User: The target is a HEPN domain-containing protein from unclassified Elusimicrobiota, possibly just one domain of it.

Target sequence: MDEITGLVKKAEEEIKAAEMLIKEELCRIAVSRAYYAMFYVAEALLLTRELSFSSHKGVISNFGREFVKSGIFDKKFQKALRDIFELRQNCDYDPLPEIDESKTKQALQNAKDFINAAKIYLAVKG

Starting antibody Fv, numbered sequentially along each chain: VH: QVQLVQSGAEVKKPGSSVKVSCKASGGSFSGRIVSWVRQAPGQGLEWMGGIAVDSGYTNYAQKFQGRVTITADESTSTAYMELSSLRSEDTAVYYCARELQIRGVNLGALDVWGQGTLVTVSS VL: AIRMTQSPSSVSASVGDRVTITCRASQGIRNALAWYQQKPGRAPKLLISTASTRQSGVPSRFSGGGSGRGFTLTISSLQLEDFATYYCQQFFDPLWTFGQGTKVEIK

Predicted complex (target, then binder):
């Protein structure tokens, strides 16, 4: 339980950081922070099943298998997690970043929605 | 205002199968989980199994494993329950019900129920 | 599977009485418990989710309590329309189970 709670708190800290970065027009870095917020939440959820994985793709894939395929979480959360993972990777390797503020704000909102959904699940079953 | 509308009552012989339908009216099953619950005359509620409509992923109660098949057609917002090798003990009202969803999370309480389908198994 | 045991099996009561129904789980289920009301010939109706959360349209005389293994449904002032059978249900484990039911009858 301490590790699950710690991951949720880390996710909330990343959201606060991403909001500050958007205000400072640093959208590329904000996307990375929002990604890690969603990633930590996916890890926290997997820990309720005593699962952990060493790779980012392992965490993302197994969140889908355990929580979305089963129908517990709406498929929109898997899509959001995969979309932000791809967006972050494009940002990391693209010498001419093309992320606008609108895409960044949507990614941040998707991360917030996922954190809120996870908190509901954890309060009842975690 | 979603309603679940089930197919009509059926009379079956032992050894046969029955397939009951459950259609969402005034909404859809997208993103939802549908359960099947039965109730024999004068008895309590018995969960049989459920399906995640989007993926087709199913869970079955151990008692019904091997005899029950739950399916769904997301495009028609219809779930189905088929029970095979019927016995007189399978005489019951069969309900479909949808899981309560809060902010995209399906939690397992059953918030909307169909009207029930009486299945009578007699020789 | 998680067994859910209700008590009492039945209760005779008068309009205006306080009625308490107990549900016990064979293991801890946190607050993943629901209460249903069922009248004869009718489908069950969800009253309470997550042990204590009253569903929309459910009168305030219904309250749920407890966590872990022991749960209660209380009807603070029984009304004529409350004579029914009540079921608890756990949704902690993916294999949902119900209690055996408690019938509330007119005395």

Expert: All structures and effects described here come from computational predictions and may not reflect real binding.

User: Does VH glycine 31 to lysine weaken binding?

Expert: Yes, it is predicted to weaken it greatly. Gly31, in CDR-H1, grazes target Asp74. Lys31 finds no steady partner, and the antibody adopts a different pose. A positive charge may be unwelcome near target Lys75.

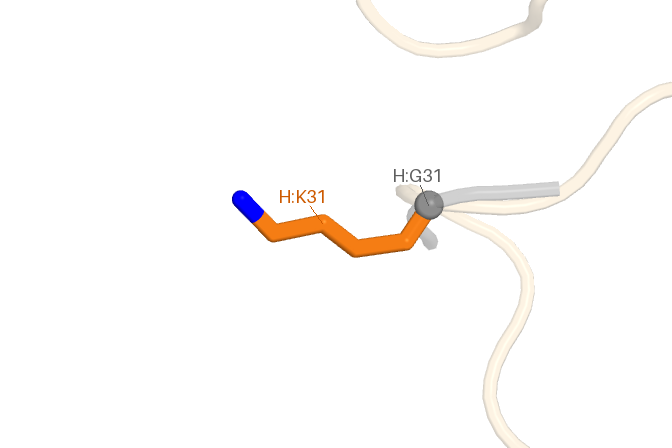
VH glycine 31 to lysine, with the old binder laid onto the new pose and no target residue near enough to draw; close-ups show old side chains in gray, new in orange and target residues in blue. Each close-up shows one of several predicted models, with close polar atoms joined by dashes; the text goes by what most predictions agree on, which may be fewer bonds.

User: Any binding penalty from VH alanine 52 to leucine?

Expert: Yes, a large predicted penalty. Ala52, in CDR-H2, lightly touches the target's Lys69–Gly71 loop. Leu52 presses against Gly71, but VH Ser55 loses its hold on target Lys69, and VH Leu107 its hydrogen bond to target Lys125. A bulky branch close to the backbone may fit poorly here.

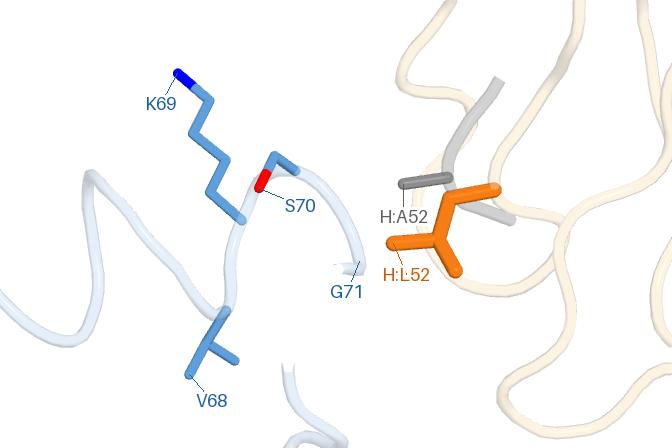
VH alanine 52 to leucine, beside target Val68 through Gly71.

User: True or false: relative to the running best, still the starting design, VL alanine 32 to glycine would favor binding.

Expert: False; predicted binding is about unchanged. Either residue in this CDR-L1 position only brushes target Val124. VL Phe92 gains contact with Val124 and a backbone hydrogen bond to target Lys125, while VH Leu107 and VL Phe91 lose their bonds to Lys125. The exchange seems to even out.

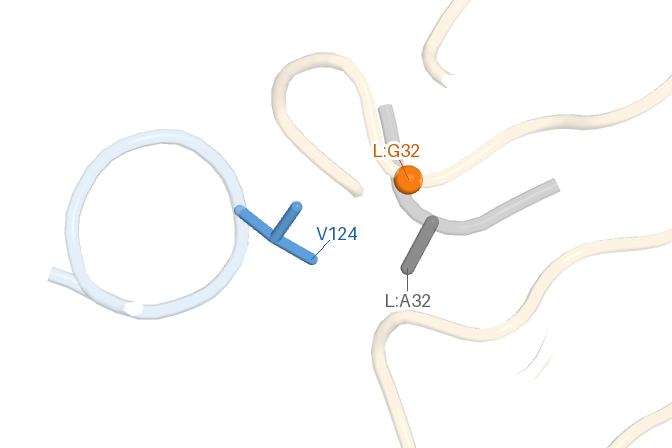
VL alanine 32 to glycine, near target Val124.

User: Verdict on VH isoleucine 33 to leucine?

Expert: Strongly detrimental, by prediction. Ile33, in CDR-H1, rests against target Gly71. With leucine the complex cannot be placed reliably, so there are no new contacts to interpret. The two residues are isomers, which suggests that shape matters here, perhaps isoleucine's branch at the beta carbon.

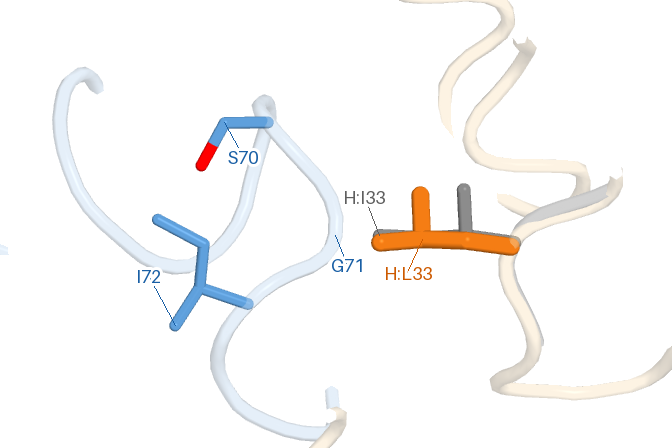
VH isoleucine 33 to leucine, with the variant laid onto the earlier pose beside target Ser70, Gly71 and Ile72.

User: Give a verdict on VH leucine 107 to methionine: tighter, looser, or same binding?

Expert: About the same, as modelled. Leu107, in CDR-H3, hydrogen-bonds through its backbone to target Lys125. Met107 instead lies against target Ile120 and Val124. Flexible, nonpolar methionine suits that patch, but apparently only makes up for the lost bond.

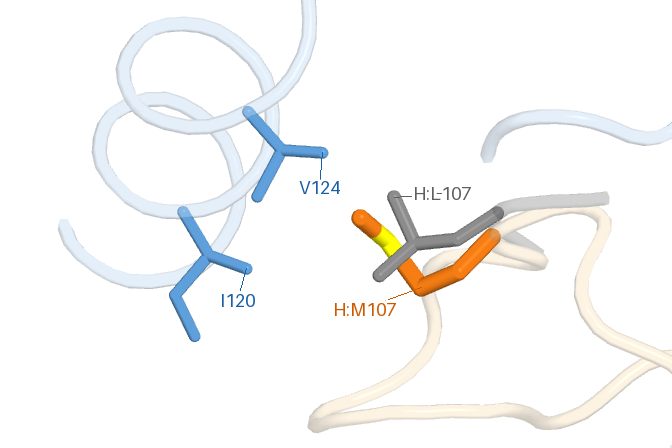
VH leucine 107 to methionine, beside target Ile120 and Val124.

User: After VH glycine 31 to tyrosine together with VH isoleucine 102 to valine, how well does this binder bind?

Expert: Probably about as well as before, the prediction says. Tyr31 lies against target Asp74 and Lys75, where glycine only grazed Asp74. Val102, in CDR-H3, keeps isoleucine's contact with target Ile120. VH Leu107 trades its Lys125 bond for contact with Ile120. The edits could offset each other, but position 31 evidently has room for a large neutral side chain.

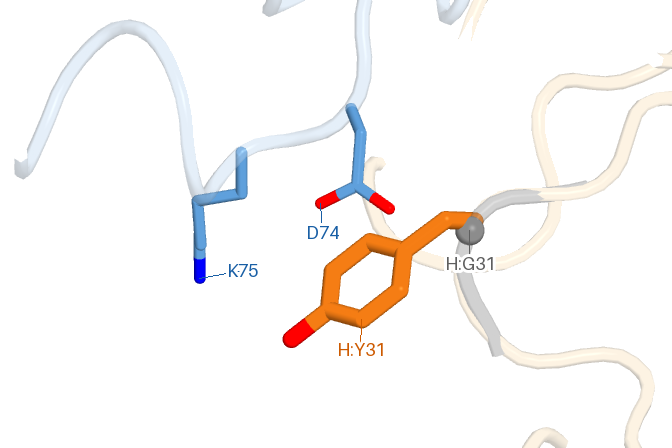
VH glycine 31 to tyrosine, beside target Asp74 and Lys75.

User: Does VH asparagine 106 to tyrosine weaken binding?

Expert: Yes, it is expected to. Asn106, in CDR-H3, hydrogen-bonds to the backbones of target Gly71 and Ile72. Tyr106 keeps the main-chain bond to Ile72 and leans against that residue, but loses the Gly71 bond. VL Arg30 also shifts its hydrogen bonding from target Gly126 to Leu122 and Ala123. A compact amide probably serves this exposed backbone better than a ring.

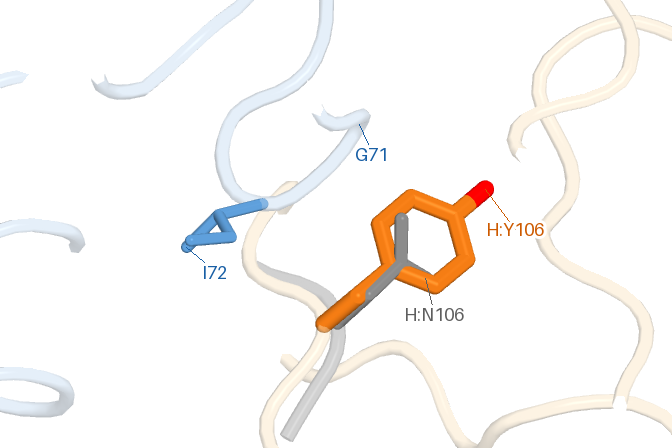
VH asparagine 106 to tyrosine, beside target Gly71 and Ile72.

User: Any binding penalty from VH alanine 52 to lysine?

Expert: None; it's a predicted bonus, and this variant becomes the running best. Where alanine barely reached the target loop, Lys52 lies along Gly71 and hydrogen-bonds to the Val68 backbone. VL Asn31 gains bonds to the backbones of target Ala123 and Val124, though VH Ser55 loses Lys69. Unlike leucine, lysine is unbranched and has a polar tip, which may let it thread along the loop.

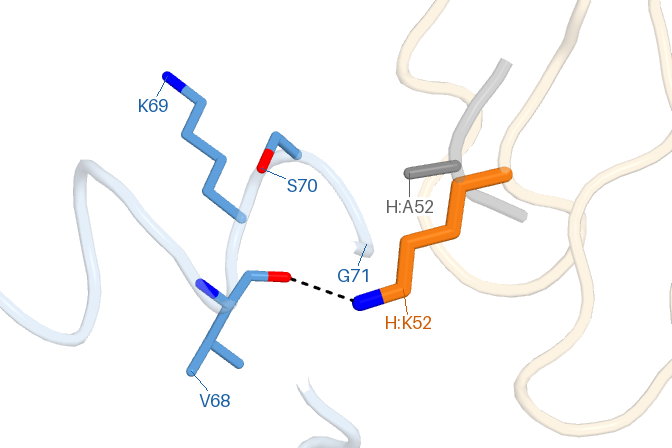
VH alanine 52 to lysine, beside target Val68 through Gly71.

User: True or false: relative to the running best, VH arginine 103 to proline plus VL asparagine 31 to arginine would favor binding.

Expert: False; the pair is predicted to disfavor it strongly. Arg103, in CDR-H3, rests on target Ile120, whereas Pro103 only skims Ala117. VL Arg31 keeps asparagine's main-chain bond to target Val124 but drops the one to Ala123. A new contact between VH Leu107 and target Tyr121 doesn't compensate. Proline may distort the loop, though either edit could be responsible.

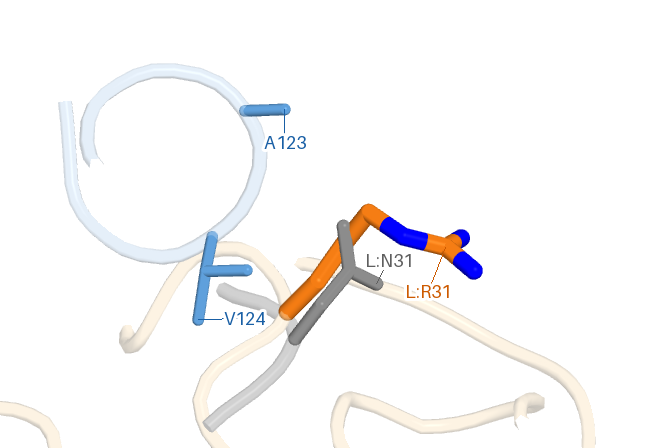
VL asparagine 31 to arginine, beside target Ala123 and Val124.

User: Verdict on VH tyrosine 57 to leucine with VL arginine 30 to glycine?

Expert: Highly detrimental in the prediction. Tyr57, in CDR-H2, covers target Lys69 and Ser70, while Arg30, in CDR-L1, lies against target Lys125 and Gly126 and hydrogen-bonds to the latter. The variant sits elsewhere, with Leu57 against target Met1, Gly6, Lys9 and Lys10, and Gly30 grazing target Arg28 and Leu96. Shrinking both side chains may unseat the antibody, but their effects can't be separated.

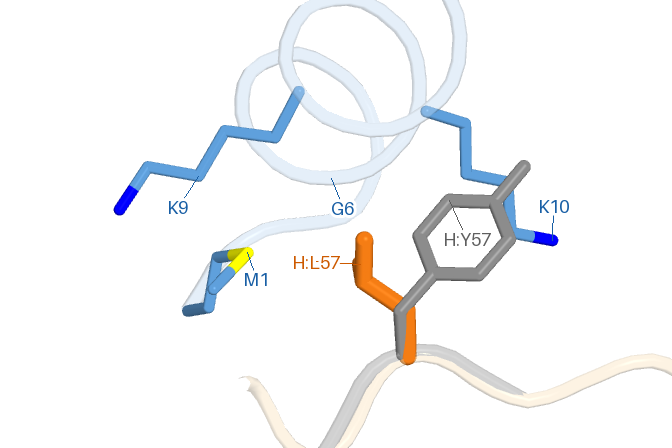
VH tyrosine 57 to leucine, with the old binder laid onto the new pose, near target Met1, Gly6, Lys9 and Lys10.

User: VL phenylalanine 91 to leucine: tighter, looser, or same binding?

Expert: Looser, as computed. Phe91, in CDR-L3, presses against target Val124 and Lys125. Leu91 retains the backbone hydrogen bond to Lys125 but loses that packing, and VH Leu107 loses its own Lys125 bond. The broad ring probably fills space that leucine cannot.

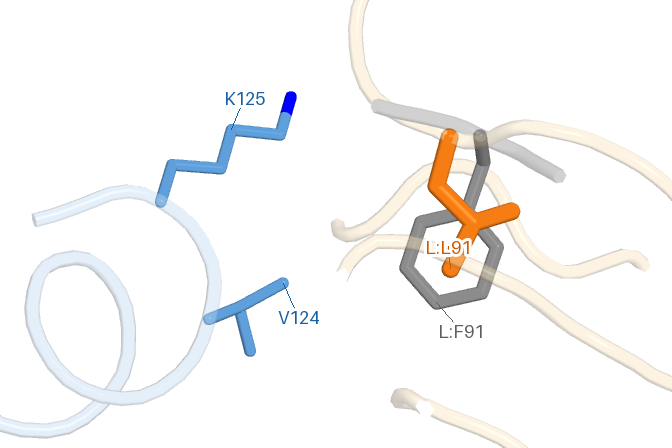
VL phenylalanine 91 to leucine, beside target Val124 and Lys125.

User: After VL arginine 30 to lysine, how well does this binder bind?

Expert: It is expected to bind about as well as before. Like arginine, Lys30 lies against target Lys125 and Gly126 and hydrogen-bonds to the Gly126 backbone. Either long, positive side chain seems to suit the target's C-terminal end.

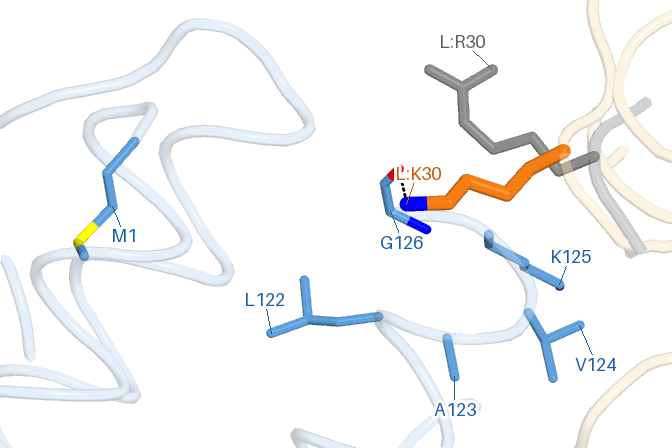
VL arginine 30 to lysine, near target Met1 and Leu122 through Gly126.

User: Does VH isoleucine 33 to valine, combined with VL proline 94 to glutamate, weaken binding?

Expert: No, the pair is predicted to strengthen it, and both edits join Lys52 in the running best. Val33 touches target Gly71 more lightly than isoleucine but keeps the beta branch that leucine lacks. In CDR-L3, Pro94 has no steady contact, whereas negatively charged Glu94 forms a salt bridge with target Arg49. VH Ser55 regains its Lys69 bond, and VH Leu107 loses its Lys125 bond. The salt bridge is a plausible contributor, but neither edit is tested alone.

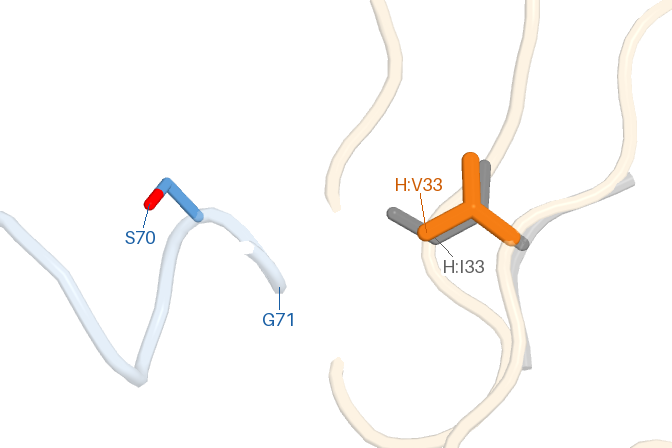
VH isoleucine 33 to valine, beside target Ser70 and Gly71.

User: Any binding penalty from VL arginine 30 to lysine on this new background?

Expert: None predicted, and no bonus either. Lys30 preserves arginine's contacts with target Lys125 and Gly126 and adds a hydrogen bond to the Leu122 backbone. VL Glu94 loses its salt bridge with target Arg49, so either these changes balance or that bridge contributes little.

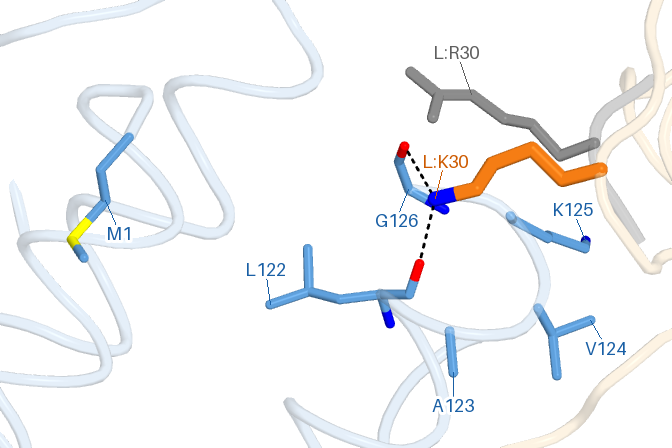
VL arginine 30 to lysine, near target Met1 and Leu122 through Gly126.

User: True or false: relative to the running best, VH lysine 52 to alanine would favor binding.

Expert: True, according to the prediction, and this variant becomes the running best. On this background Lys52 rests on target Gly71 without its earlier Val68 bond. Ala52 only brushes the loop, but its neighbors engage: VH Asp54 gains packing and a salt bridge with target Lys75, and VH Ser55 settles against target Lys69. Since lysine helps before Val33 and Glu94 arrive, the preference here seems to depend on the surrounding residues.

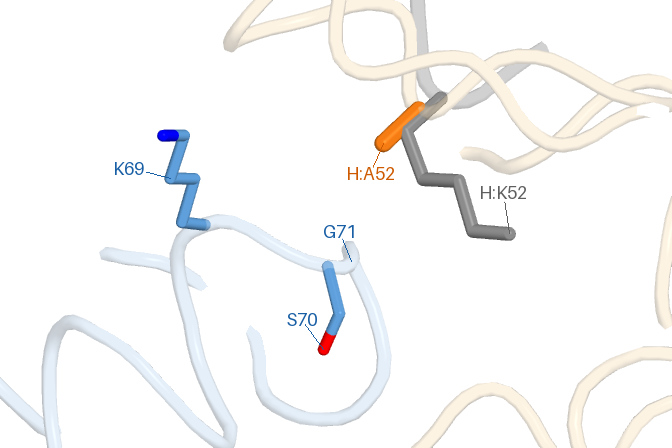
VH lysine 52 to alanine, beside target Lys69, Ser70 and Gly71.

User: Verdict on VL threonine 50 to valine?

Expert: Neutral, as modelled. These similarly shaped residues both sit against target Val124 from CDR-L2, suggesting that threonine's hydroxyl is dispensable. VH Leu107 merely moves from target Ile120 to Val124.

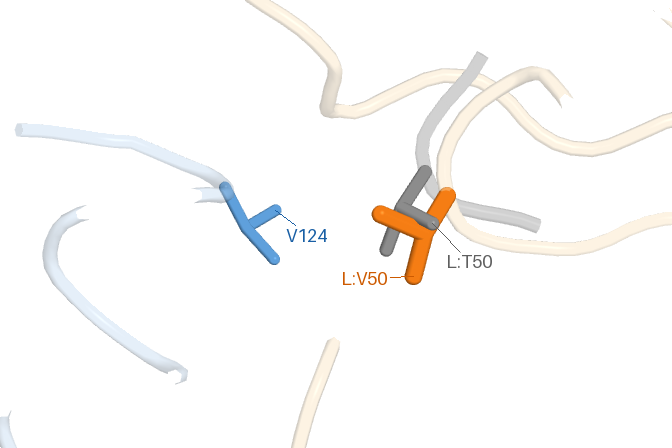
VL threonine 50 to valine, beside target Val124.

User: With Ala52 restored, does VL arginine 30 to lysine give tighter, looser, or same binding?

Expert: About the same predicted binding. Lys30 reproduces arginine's packing against target Lys125 and Gly126 and its bond to Gly126. VH Leu107 loses contact with target Ile120 at no evident cost. Arg30 stays.

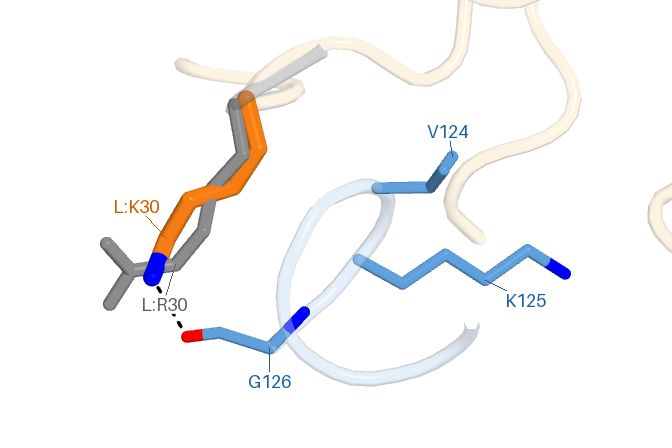
VL arginine 30 to lysine, beside target Val124, Lys125 and Gly126.

User: Which design is best overall, and what does this target want from a binder?

Expert: The best design is: VH: QVQLVQSGAEVKKPGSSVKVSCKASGGSFSGRVVSWVRQAPGQGLEWMGGIAVDSGYTNYAQKFQGRVTITADESTSTAYMELSSLRSEDTAVYYCARELQIRGVNLGALDVWGQGTLVTVSS VL: AIRMTQSPSSVSASVGDRVTITCRASQGIRNALAWYQQKPGRAPKLLISTASTRQSGVPSRFSGGGSGRGFTLTISSLQLEDFATYYCQQFFDELWTFGQGTKVEIK

It differs from the start only by VH isoleucine 33 to valine and VL proline 94 to glutamate. It is predicted to bind far better, with a confidently modelled interface.

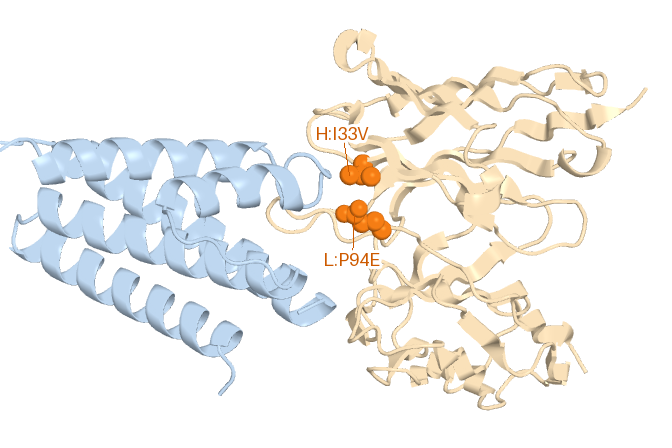
The whole final complex, with the target in pale blue, the binder in pale orange and side chains that differ from the start as orange spheres.

The predictions favor a binder that holds both the target's Lys69–Lys75 stretch and its C-terminal end. CDR-H3 spans the two: VH Gly104 and Asn106 hydrogen-bond to the target backbone at Asp74, Gly71 and Ile72, with the small amide preferred over tyrosine at 106. VH Val105 supplies nonpolar contact with target Phe73, Ala117 and Tyr121, while VH Ile102, Arg103 and Leu107 surround target Ile120.

Beside target Gly71, the favored combination is a beta-branched residue at VH 33 and, alongside Val33 and VL Glu94, alanine at VH 52. VH Ser55 and Tyr57 hold target Lys69 and Ser70. Acidic VH Asp54 and VL Glu94 meet target Lys75 and Arg49, although their individual worth is untested.

At the C-terminal end, the predictions favor an aromatic ring at VL 91 against target Val124 and Lys125, and arginine or lysine at VL 30. VL Asn31 adds hydrogen bonds to the target backbone. Conservative swaps at VL 32, VL 50 and VH 107 make little difference.

The predictions disfavor lysine at VH 31, leucine at VH 33, VH 52 or VL 91, and tyrosine at VH 106. They also disfavor VH Pro103 paired with VL Arg31, and VH Leu57 paired with VL Gly30.